The binder covers a surface of a TIGR03066 family protein from Gemmataceae that is formed mostly by strands, where exposed phenylalanines lie among arginines and other polar side chains. The binder is a 65-residue helical miniprotein that meets this surface chiefly with its third helix. All structures and binding effects here are computed, and none has been tested by experiment.

Target sequence: MKRFAAVVIALAVVGIARAEEKANPTGTWKWTTEFGGKKRETTLKLKLEGDKLTGSMPGRQNTETKIENGTFKNGEVSFTVTREFQGNKVTSKYTAKITGDTMKGTIETERDGKTQKRDFEAKRATD

Starting binder sequence: QSEAELAAEFQQMLQEFQDFVQQNPKAVQALLNGDDDDDDEDDDFFEYLMTFYFQLQQKKKKLQQ

The two are predicted to dock like this:
């Protein structure tokens, strides 16, 4: 019985050490939104230079939308993305916590003076 | 706000959503077909339409409470 207790403690210590891994927002992140019975993948490229967070969302046909007002503090990213369709603006504020290869948080989007908030969970990708 | 006012606002927003869809038939069709070789698909349209739809669903939920 005492040998099993030592093994359990050792596994817990390893798990704690891995959980303290330093967060790094730089990279390519991907998540999926389901709408109209279809799954649509979003790609986000982030780069942290000192305390300045920059990045973009590549789109179809080599388009890309830059993020604005990016920050990274205490493991949390924050930034804004503005899109426009036919003169109508959609502004989204992203706030998320990075843990290893996972970015989890919320998107608060404004359209026509109305807001909507939803959850998202992104995974780190190779490109 | 009364239940009747919420229902009227929902119906107005639903009509606006339907009009928006009808005014953009190619963009809607490209999105629903999901074919990557369709040059008419637009990320800005997708984000606008998706946001509009989610706002409509949020209003509907308030009416049902």
């Amino acid at each position: 019985m005492k040998r099993f207790a030592a093994v359990v403690i050792a596994l817990a210590v390893v798990g704690i050490a891995r959980a303290e891994e330093k967060a790094n927002p730089t990279g390519t992140w991907k998540w999926t939104t389901e709408f109209g019975g279809k799954k649509r993948e979003t790609t986000l490229k982030l780069k942290l230079e000192g305390d300045k967070l920059t990045g973009s969302m590549p789109g179809r046909q080599n388009t890309e939308t830059k993020i604005e007002n990016g920050t990274f503090k205490n493991g949390e990213v924050s930034f804004t993305v503005t899109r426009e369709f036919q003169g109508n603006k959609v502004t989204s504020k992203y706030t998320a916590k990075i843990t290893g290869d996972t970015m989890k948080g919320t998107i608060e989007t404004e359209r026509d003076g109305k807001t909507q908030k939803r959850d998202f969970e992104a995974k780190r990708a190779t490109d | 706000q009364s239940e009747a006012e919420l229902a009227a606002e929902f119906q107005q927003m639903l009509q606006e959503f339907q009009d928006f869809v009808q005014q953009n038939p190619k963009a809607v069709q490209a999105l629903l077909n999901g074919d990557d070789d369709d040059d008419d698909e637009d990320d800005d349209f997708f984000e606008y339409l998706m946001t509009f739809y989610f706002q409509l669903q949020q209003k509907k939920k308030k009416l049902q409470q």

Substitutions are always in the binder. Each design is built on and compared with the incumbent, the best design so far.

## Design 1

Q: Binder D43, in helix 3, forms a salt bridge with target R40 and a hydrogen bond to the backbone of target R60. What does D43Q do?

A: The predicted effect is negative. Q43 rests against target R83, while binder D39 loses its bond to target Q61 and binder E41 its bridge to target R40. Here, removing the charge seems to loosen the neighboring polar contacts.

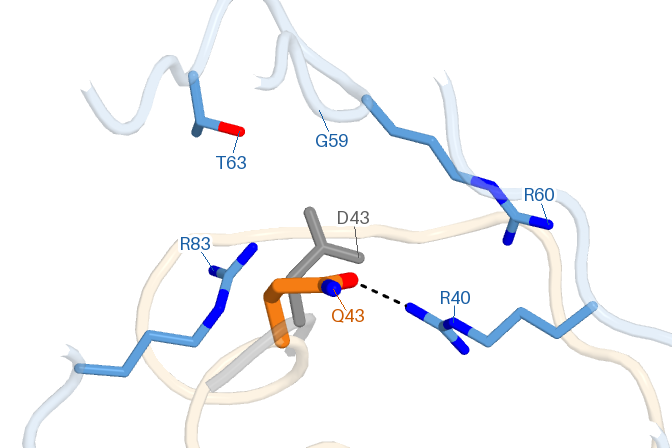
D43Q near target R40, R60 and R83, with the old side chain gray, the new one orange and target residues blue. These views use one predicted model apiece and draw its polar contacts as dashes; the text counts only contacts that most of the models share.

## Design 2

Q: Binder E47 packs against target R83, and binder F52 against target R111. How does E47D+F52Y fare?

A: Its predicted effect is strongly negative, and the binder can no longer be placed reliably. A shorter acid may fall short of target R83, or the added hydroxyl may fit poorly; the pair cannot be separated.

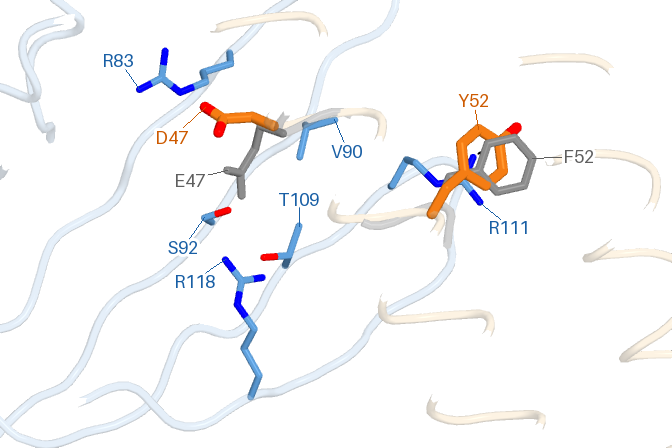
E47D+F52Y with target R83, R111 and R118.

## Design 3

Q: Binder D42 only grazes target R40 and F85, as binder Q58 does target T115 and Q116. What comes of D42E+Q58Y?

A: A negative effect is predicted. Y58 lies against target Q116, but E42 finds no stable partner, and binder D36 loses its salt bridge to target R60. Disturbance of the binder's acidic loop may outweigh the new packing.

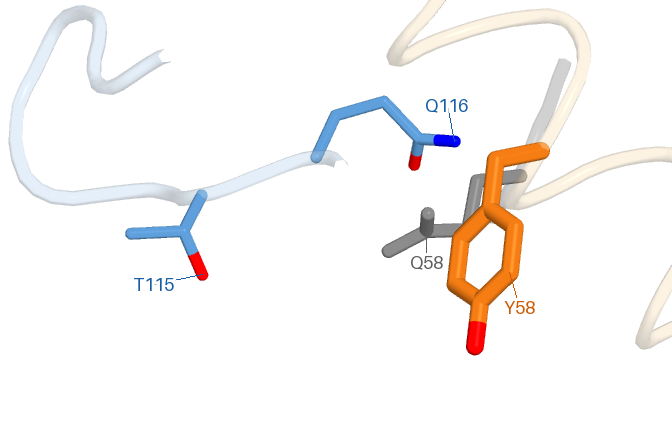
Q58Y beside target T115 and Q116.

## Design 4

Q: Binder F45 sits against target F85. What happens with F45W?

A: The predicted effect is sharply negative. W45 still meets target F85, but binder D36, D39 and E41 lose contacts with target R60 and Q61. The larger ring probably shifts the nearby loop.

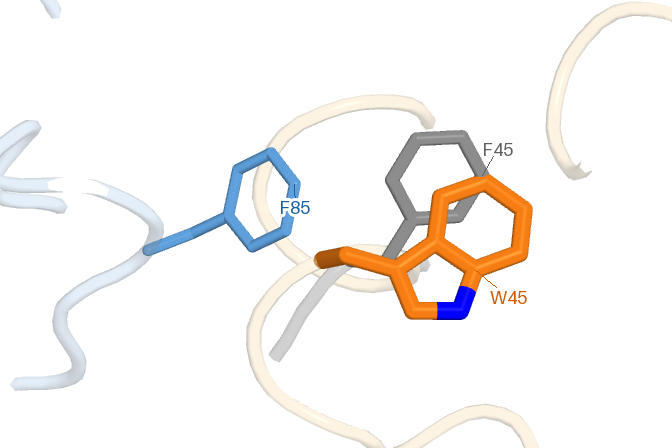
F45W beside target F85.

## Design 5

Q: Binder D44 bridges to target R83 and touches E84. Binder Y48 covers target F85, N88, V90 and R111, hydrogen bonding to the last. What about D44K+Y48E?

A: The effect is predicted to be strongly negative, with no trustworthy bound arrangement. Lysine would face a like charge, and glutamate would put charge on a partly nonpolar patch. Either could be responsible.

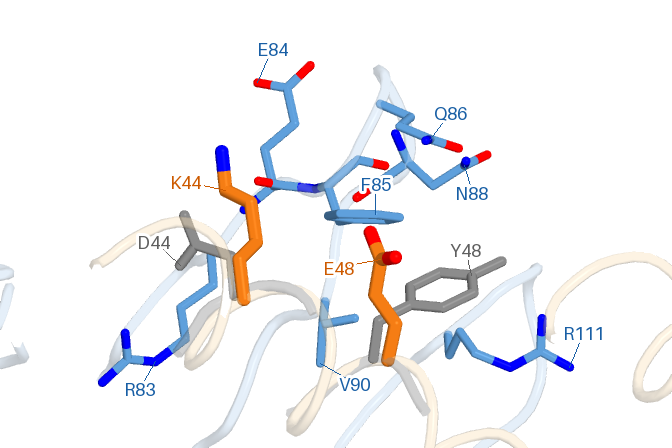
D44K+Y48E laid onto the earlier design's pose, near target R83, F85, V90 and R111.

## Design 6

Q: Binder A27, in helix 2, has no lasting target contact, while binder F54 lies on target Q116 and R118. What does A27R+F54M bring?

A: The predicted effect is positive, and this becomes the incumbent. R27 reaches target F85, and M54 keeps the phenylalanine's partners, though binder Q55 stops packing against target Q116. Arginine's reach toward an aromatic ring or methionine's flexibility could explain the gain.

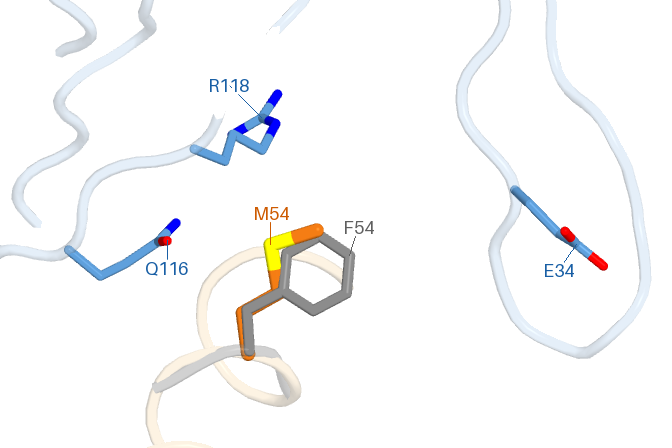
F54M beside target Q116 and R118.

## Design 7

Q: Binder L32 brushes target G36 and K38, and binder E41 forms salt bridges with target R40 and R60. What follows from L32Q+E41Q?

A: The predicted effect is neutral, so the incumbent stays. Q32 stays marginal and Q41 has no steady contact, while binder E47 gains a bridge to target R118. The bridges from position 41 appear dispensable, or are offset.

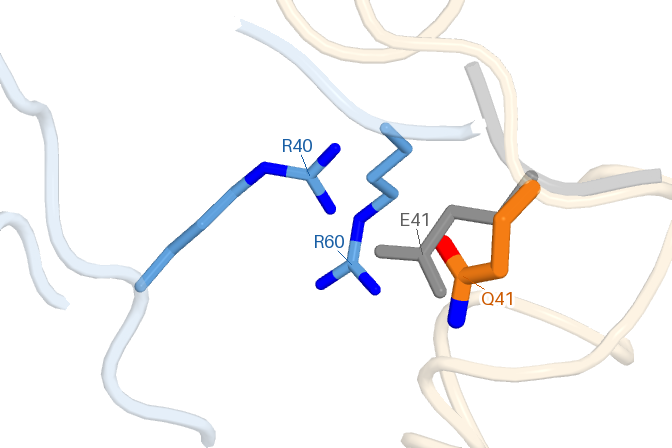
E41Q near target R40 and R60.

## Design 8

Q: Binder M13, in helix 1, touches target K114, and binder E47 lies against target R83. How does M13I+E47K do?

A: A large negative effect is predicted, and the binder's placement becomes uncertain. Lysine near target R83 and R118 could be repelled. Both changes to E47 have fared badly, although each came with a second substitution.

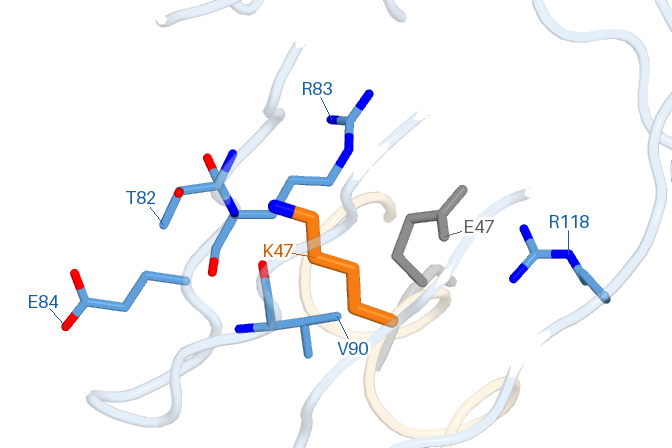
E47K laid onto the earlier design's pose, near target R83 and R118.

## Design 9

Q: Binder D37, in the loop, skims target R60, while binder E41 bridges to target R40 and R60. What does D37G+E41D change?

A: The predicted effect is negligible. G37 remains peripheral, D41 and binder D44 settle against target F85, and binder E47 bridges to target R118. Again, other contacts seem able to replace the bridges from position 41.

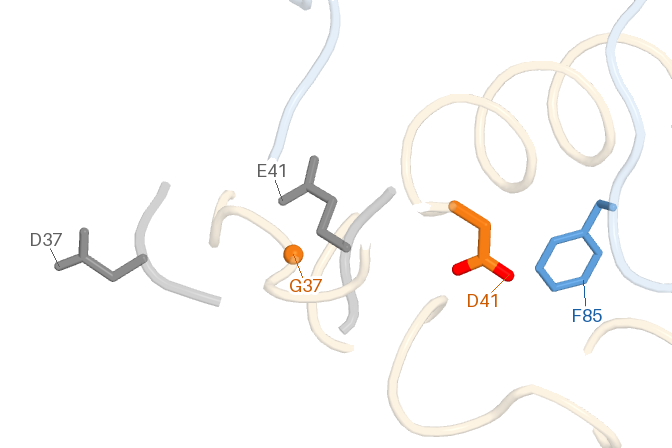
D37G+E41D with target F85, the old binder laid onto the new pose.

## Design 10

Q: Binder F45 contacts target F85, and binder F46 contacts target F35 and R40. What results from F45Y+F46E?

A: The predicted effect comes out negative. Y45 keeps its partner, and E46 bridges to target R40 and R60, but leaves F35. Binder E41 also loses its bridge to target R40. The new ion pairs may not repay the lost aromatic packing, and the tyrosine could contribute too.

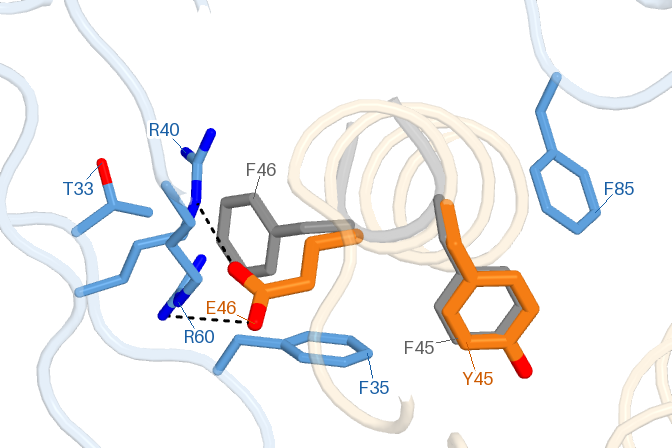
F45Y+F46E with target F35, R40, R60 and F85.

## Design 11

Q: Binder R27 rests on target F85, and binder D40, at the start of helix 3, has no regular partner. What about R27Q+D40P?

A: No real change is predicted. Q27 still touches target F85, and P40 packs against target Q61 and T63, while binder E41 loses its salt bridges. Gains and losses may cancel, and position 27 may not need a charge.

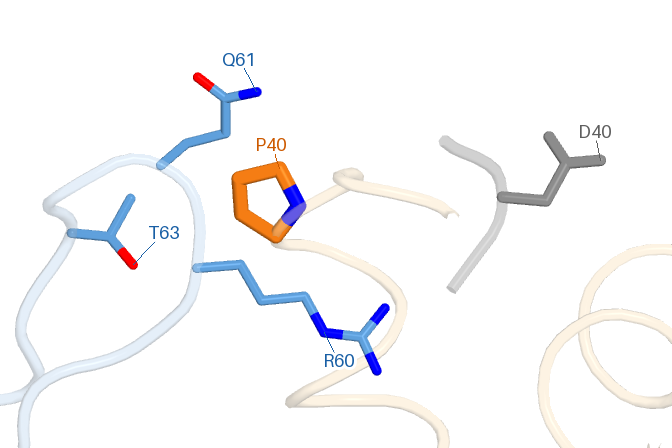
D40P near target Q61 and T63, the old binder laid onto the new pose.

## Design 12

Q: Binder Q58 makes only glancing contact with target T115 and Q116. What does Q58F do?

A: The predicted effect is neutral. F58 packs against target Q116, as tyrosine did in design 3, but a ring at this edge apparently adds little.

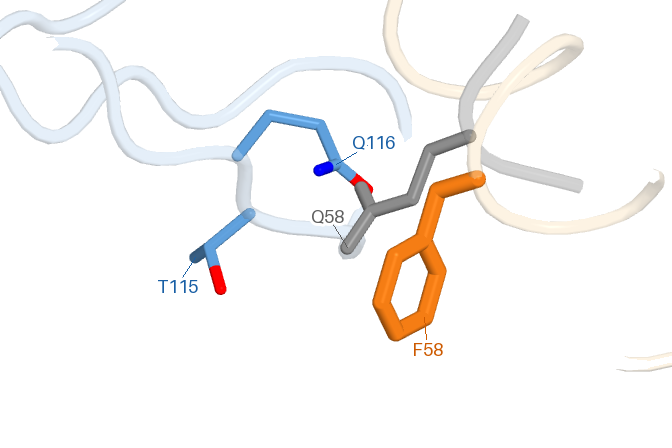
Q58F beside target T115 and Q116.

## Design 13

Q: Binder D36 holds target R60 through packing, a salt bridge and a backbone hydrogen bond. Binder D43 engages target R40 and the R60 backbone. How does D36L+D43Q fare?

A: Its predicted effect is negative. L36 makes a backbone bond to target R40 and Q43 bonds to target R83, but binder E41 loses its salt bridges. Removing both acids may leave target R40 and R60 short of countercharge.

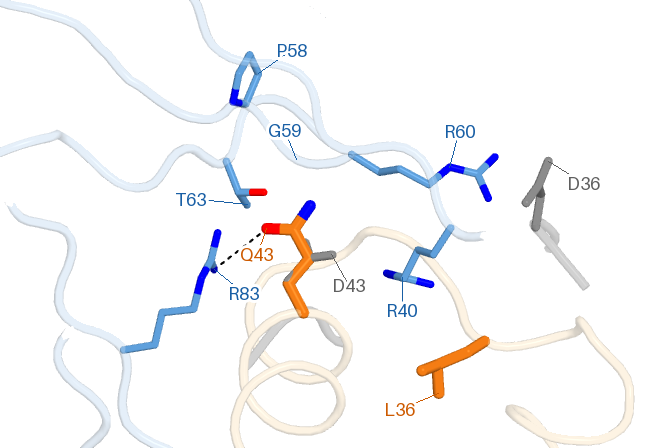
D36L+D43Q with target R40, R60 and R83.

## Design 14

Q: Binder D40 has no stable contact, while binder Y48 spans target F85, N88, V90 and R111, with a hydrogen bond to R111. What comes of D40Q+Y48V?

A: A positive effect is predicted, making this the new incumbent. Q40 has no steady partner, and V48 retains only target F85 and N88. However, binder D42 now packs against target F85, binder D44 against target R83, and binder N24 bonds to target Q86. The smaller valine may let the helix settle differently, though its contribution is not isolated.

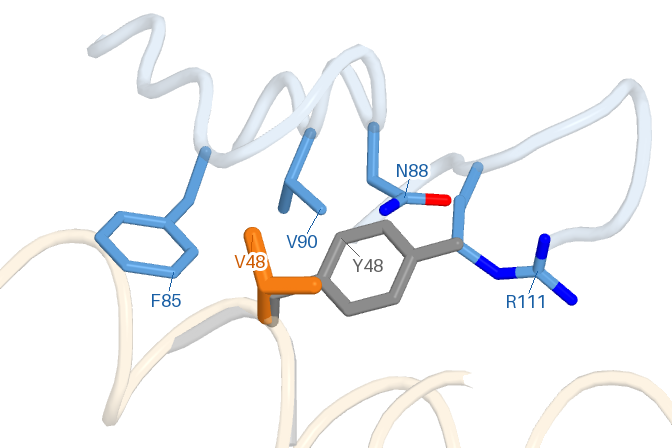
Y48V with target F85, N88, V90 and R111.

## Design 15

Q: Binder E41 bridges to target R40 and contacts R60 and Q61, and binder F46 lies on target F35 and R40. What does E41Q+F46R do?

A: The effect is predicted to be negative. Q41 moves to target F85, R46 sits against the like-charged target R40, and binder D43 loses its bridge to that arginine. Since E41Q was tolerated in design 7, repulsion and lost aromatic packing at position 46 are the likelier causes.

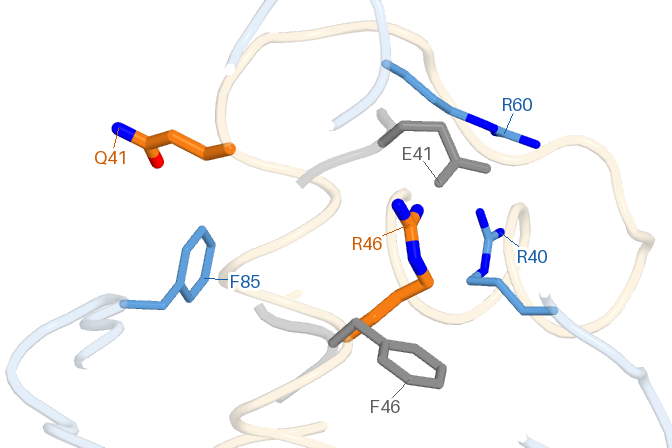
E41Q+F46R with target R40, R60 and F85, the old binder laid onto the new pose.

## Design 16

Q: Binder D42 now touches target F85, and binder L49 touches target F35. What happens with D42S+L49F?

A: The predicted effect is negative. S42 merely brushes target R40 and R60. F49 keeps contact with target F35, but binder F46 loses it, suggesting that the added ring crowds its neighbor. The serine may share responsibility.

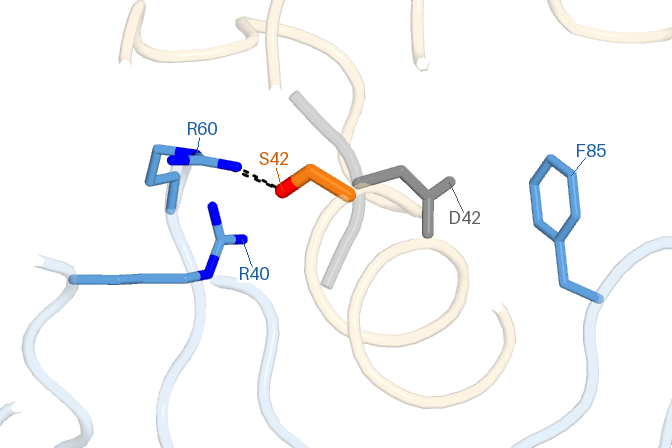
D42S near target R40, R60 and F85.

## Design 17

Q: Binder D43 still pairs with target R40 and the R60 backbone. What about D43Y?

A: A negative effect is predicted. Y43 lies against target G59, and binder D38 and E41 lose their backbone bonds to target Q61. The ring seems to give up the aspartate's polar contacts without replacing them.

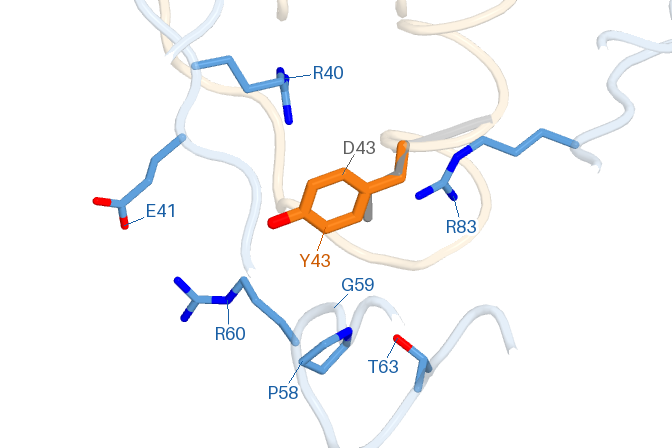
D43Y with target R40, G59, R60 and R83.

## Design 18

Q: Binder D39 grazes target Q61, and binder V48 packs against target F85 and N88. What does D39H+V48Y bring?

A: The predicted effect is negative. H39 has no lasting contact. Y48 regains target V90 and R111, hydrogen bond included, but it and binder D42 both leave target F85. Together with design 14, this suggests that valine suits the site better, though neither comparison changes it alone.

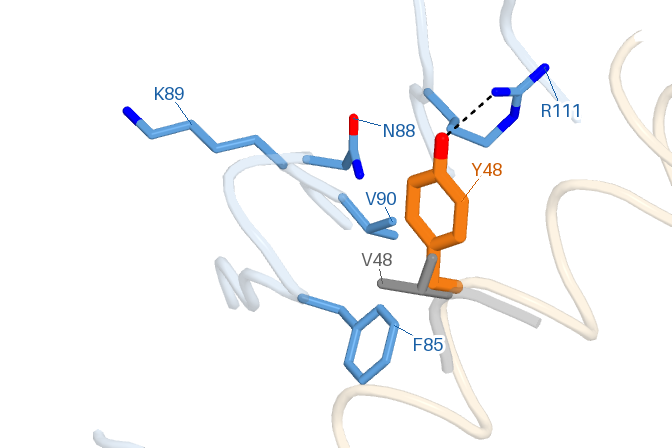
V48Y with target F85, N88, V90 and R111.

## Design 19

Q: Binder D43 bridges to target R40 and bonds to the R60 backbone. What does D43Q do in the current incumbent?

A: Here the predicted effect is positive, and the substitution is kept. Q43 hydrogen bonds to target R83 and the P58 backbone. Binder D36 and D38 take over the salt bridging to target R40, and D38 pairs backbone to backbone with target R60. The contrast with design 1 suggests that the intervening substitutions allow the loop to rearrange and replace the lost charge.

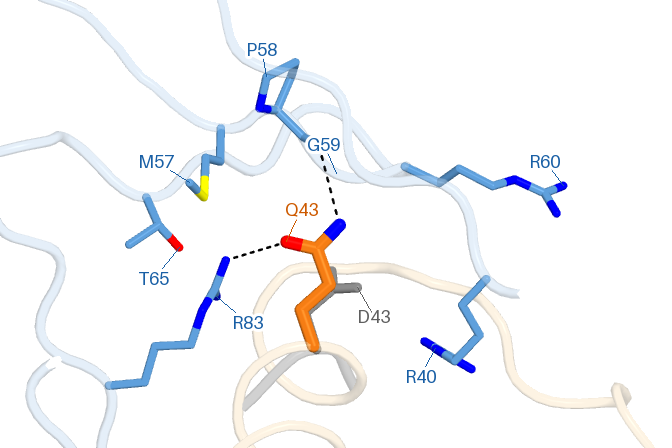
D43Q with target R40, P58, R60 and R83.

## What the target wants

Design 19 is the best overall, carrying A27R+D40Q+D43Q+Y48V+F54M. Its modeled interface is confident, and its predicted binding is far better than that of the starting design.

Final binder sequence: QSEAELAAEFQQMLQEFQDFVQQNPKRVQALLNGDDDDDQEDQDFFEVLMTFYMQLQQKKKKLQQ

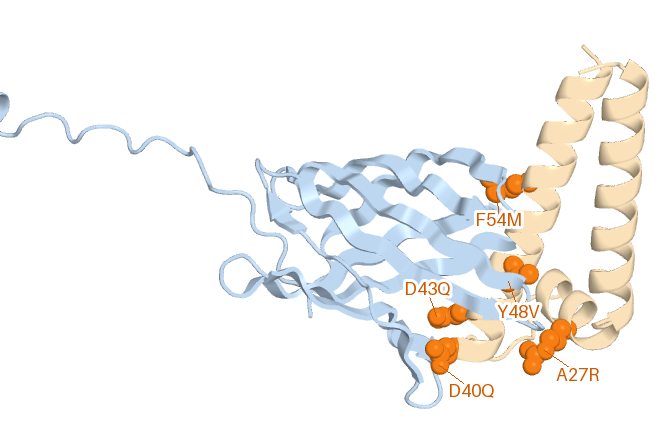
The final complex, with the target pale blue, the binder pale orange and side chains that differ from the start as orange spheres.

The predictions favor nonpolar cover for the target's exposed phenylalanines. Binder L31, F46, L49, M50 and Y53 surround target F35, while binder F20, R27, F45 and V48 meet target F85. Phenylalanine is preferred at 45 and, less certainly, at 46, with a compact side chain at 48. Further along, binder T51, F52, M54 and Q55 cover the region around target R111 and Q116.

They also favor well-placed acids opposite the arginines: binder D36 and D38 for target R40, D44 for target R83, and E47 for target R118. Glutamine suits binder position 43, apparently once the loop can supply the charge, and in the final model binder Q40 hydrogen bonds along target T63 to T65. Binder positions 41 and 58 look tolerant.

The changes to avoid, on these predictions, are tryptophan at binder position 45 and tyrosine at 43. Paired substitutions also argue against charge at 46 or 48, lysine at 44 or 47, a shorter acid at 47 and added bulk at 49.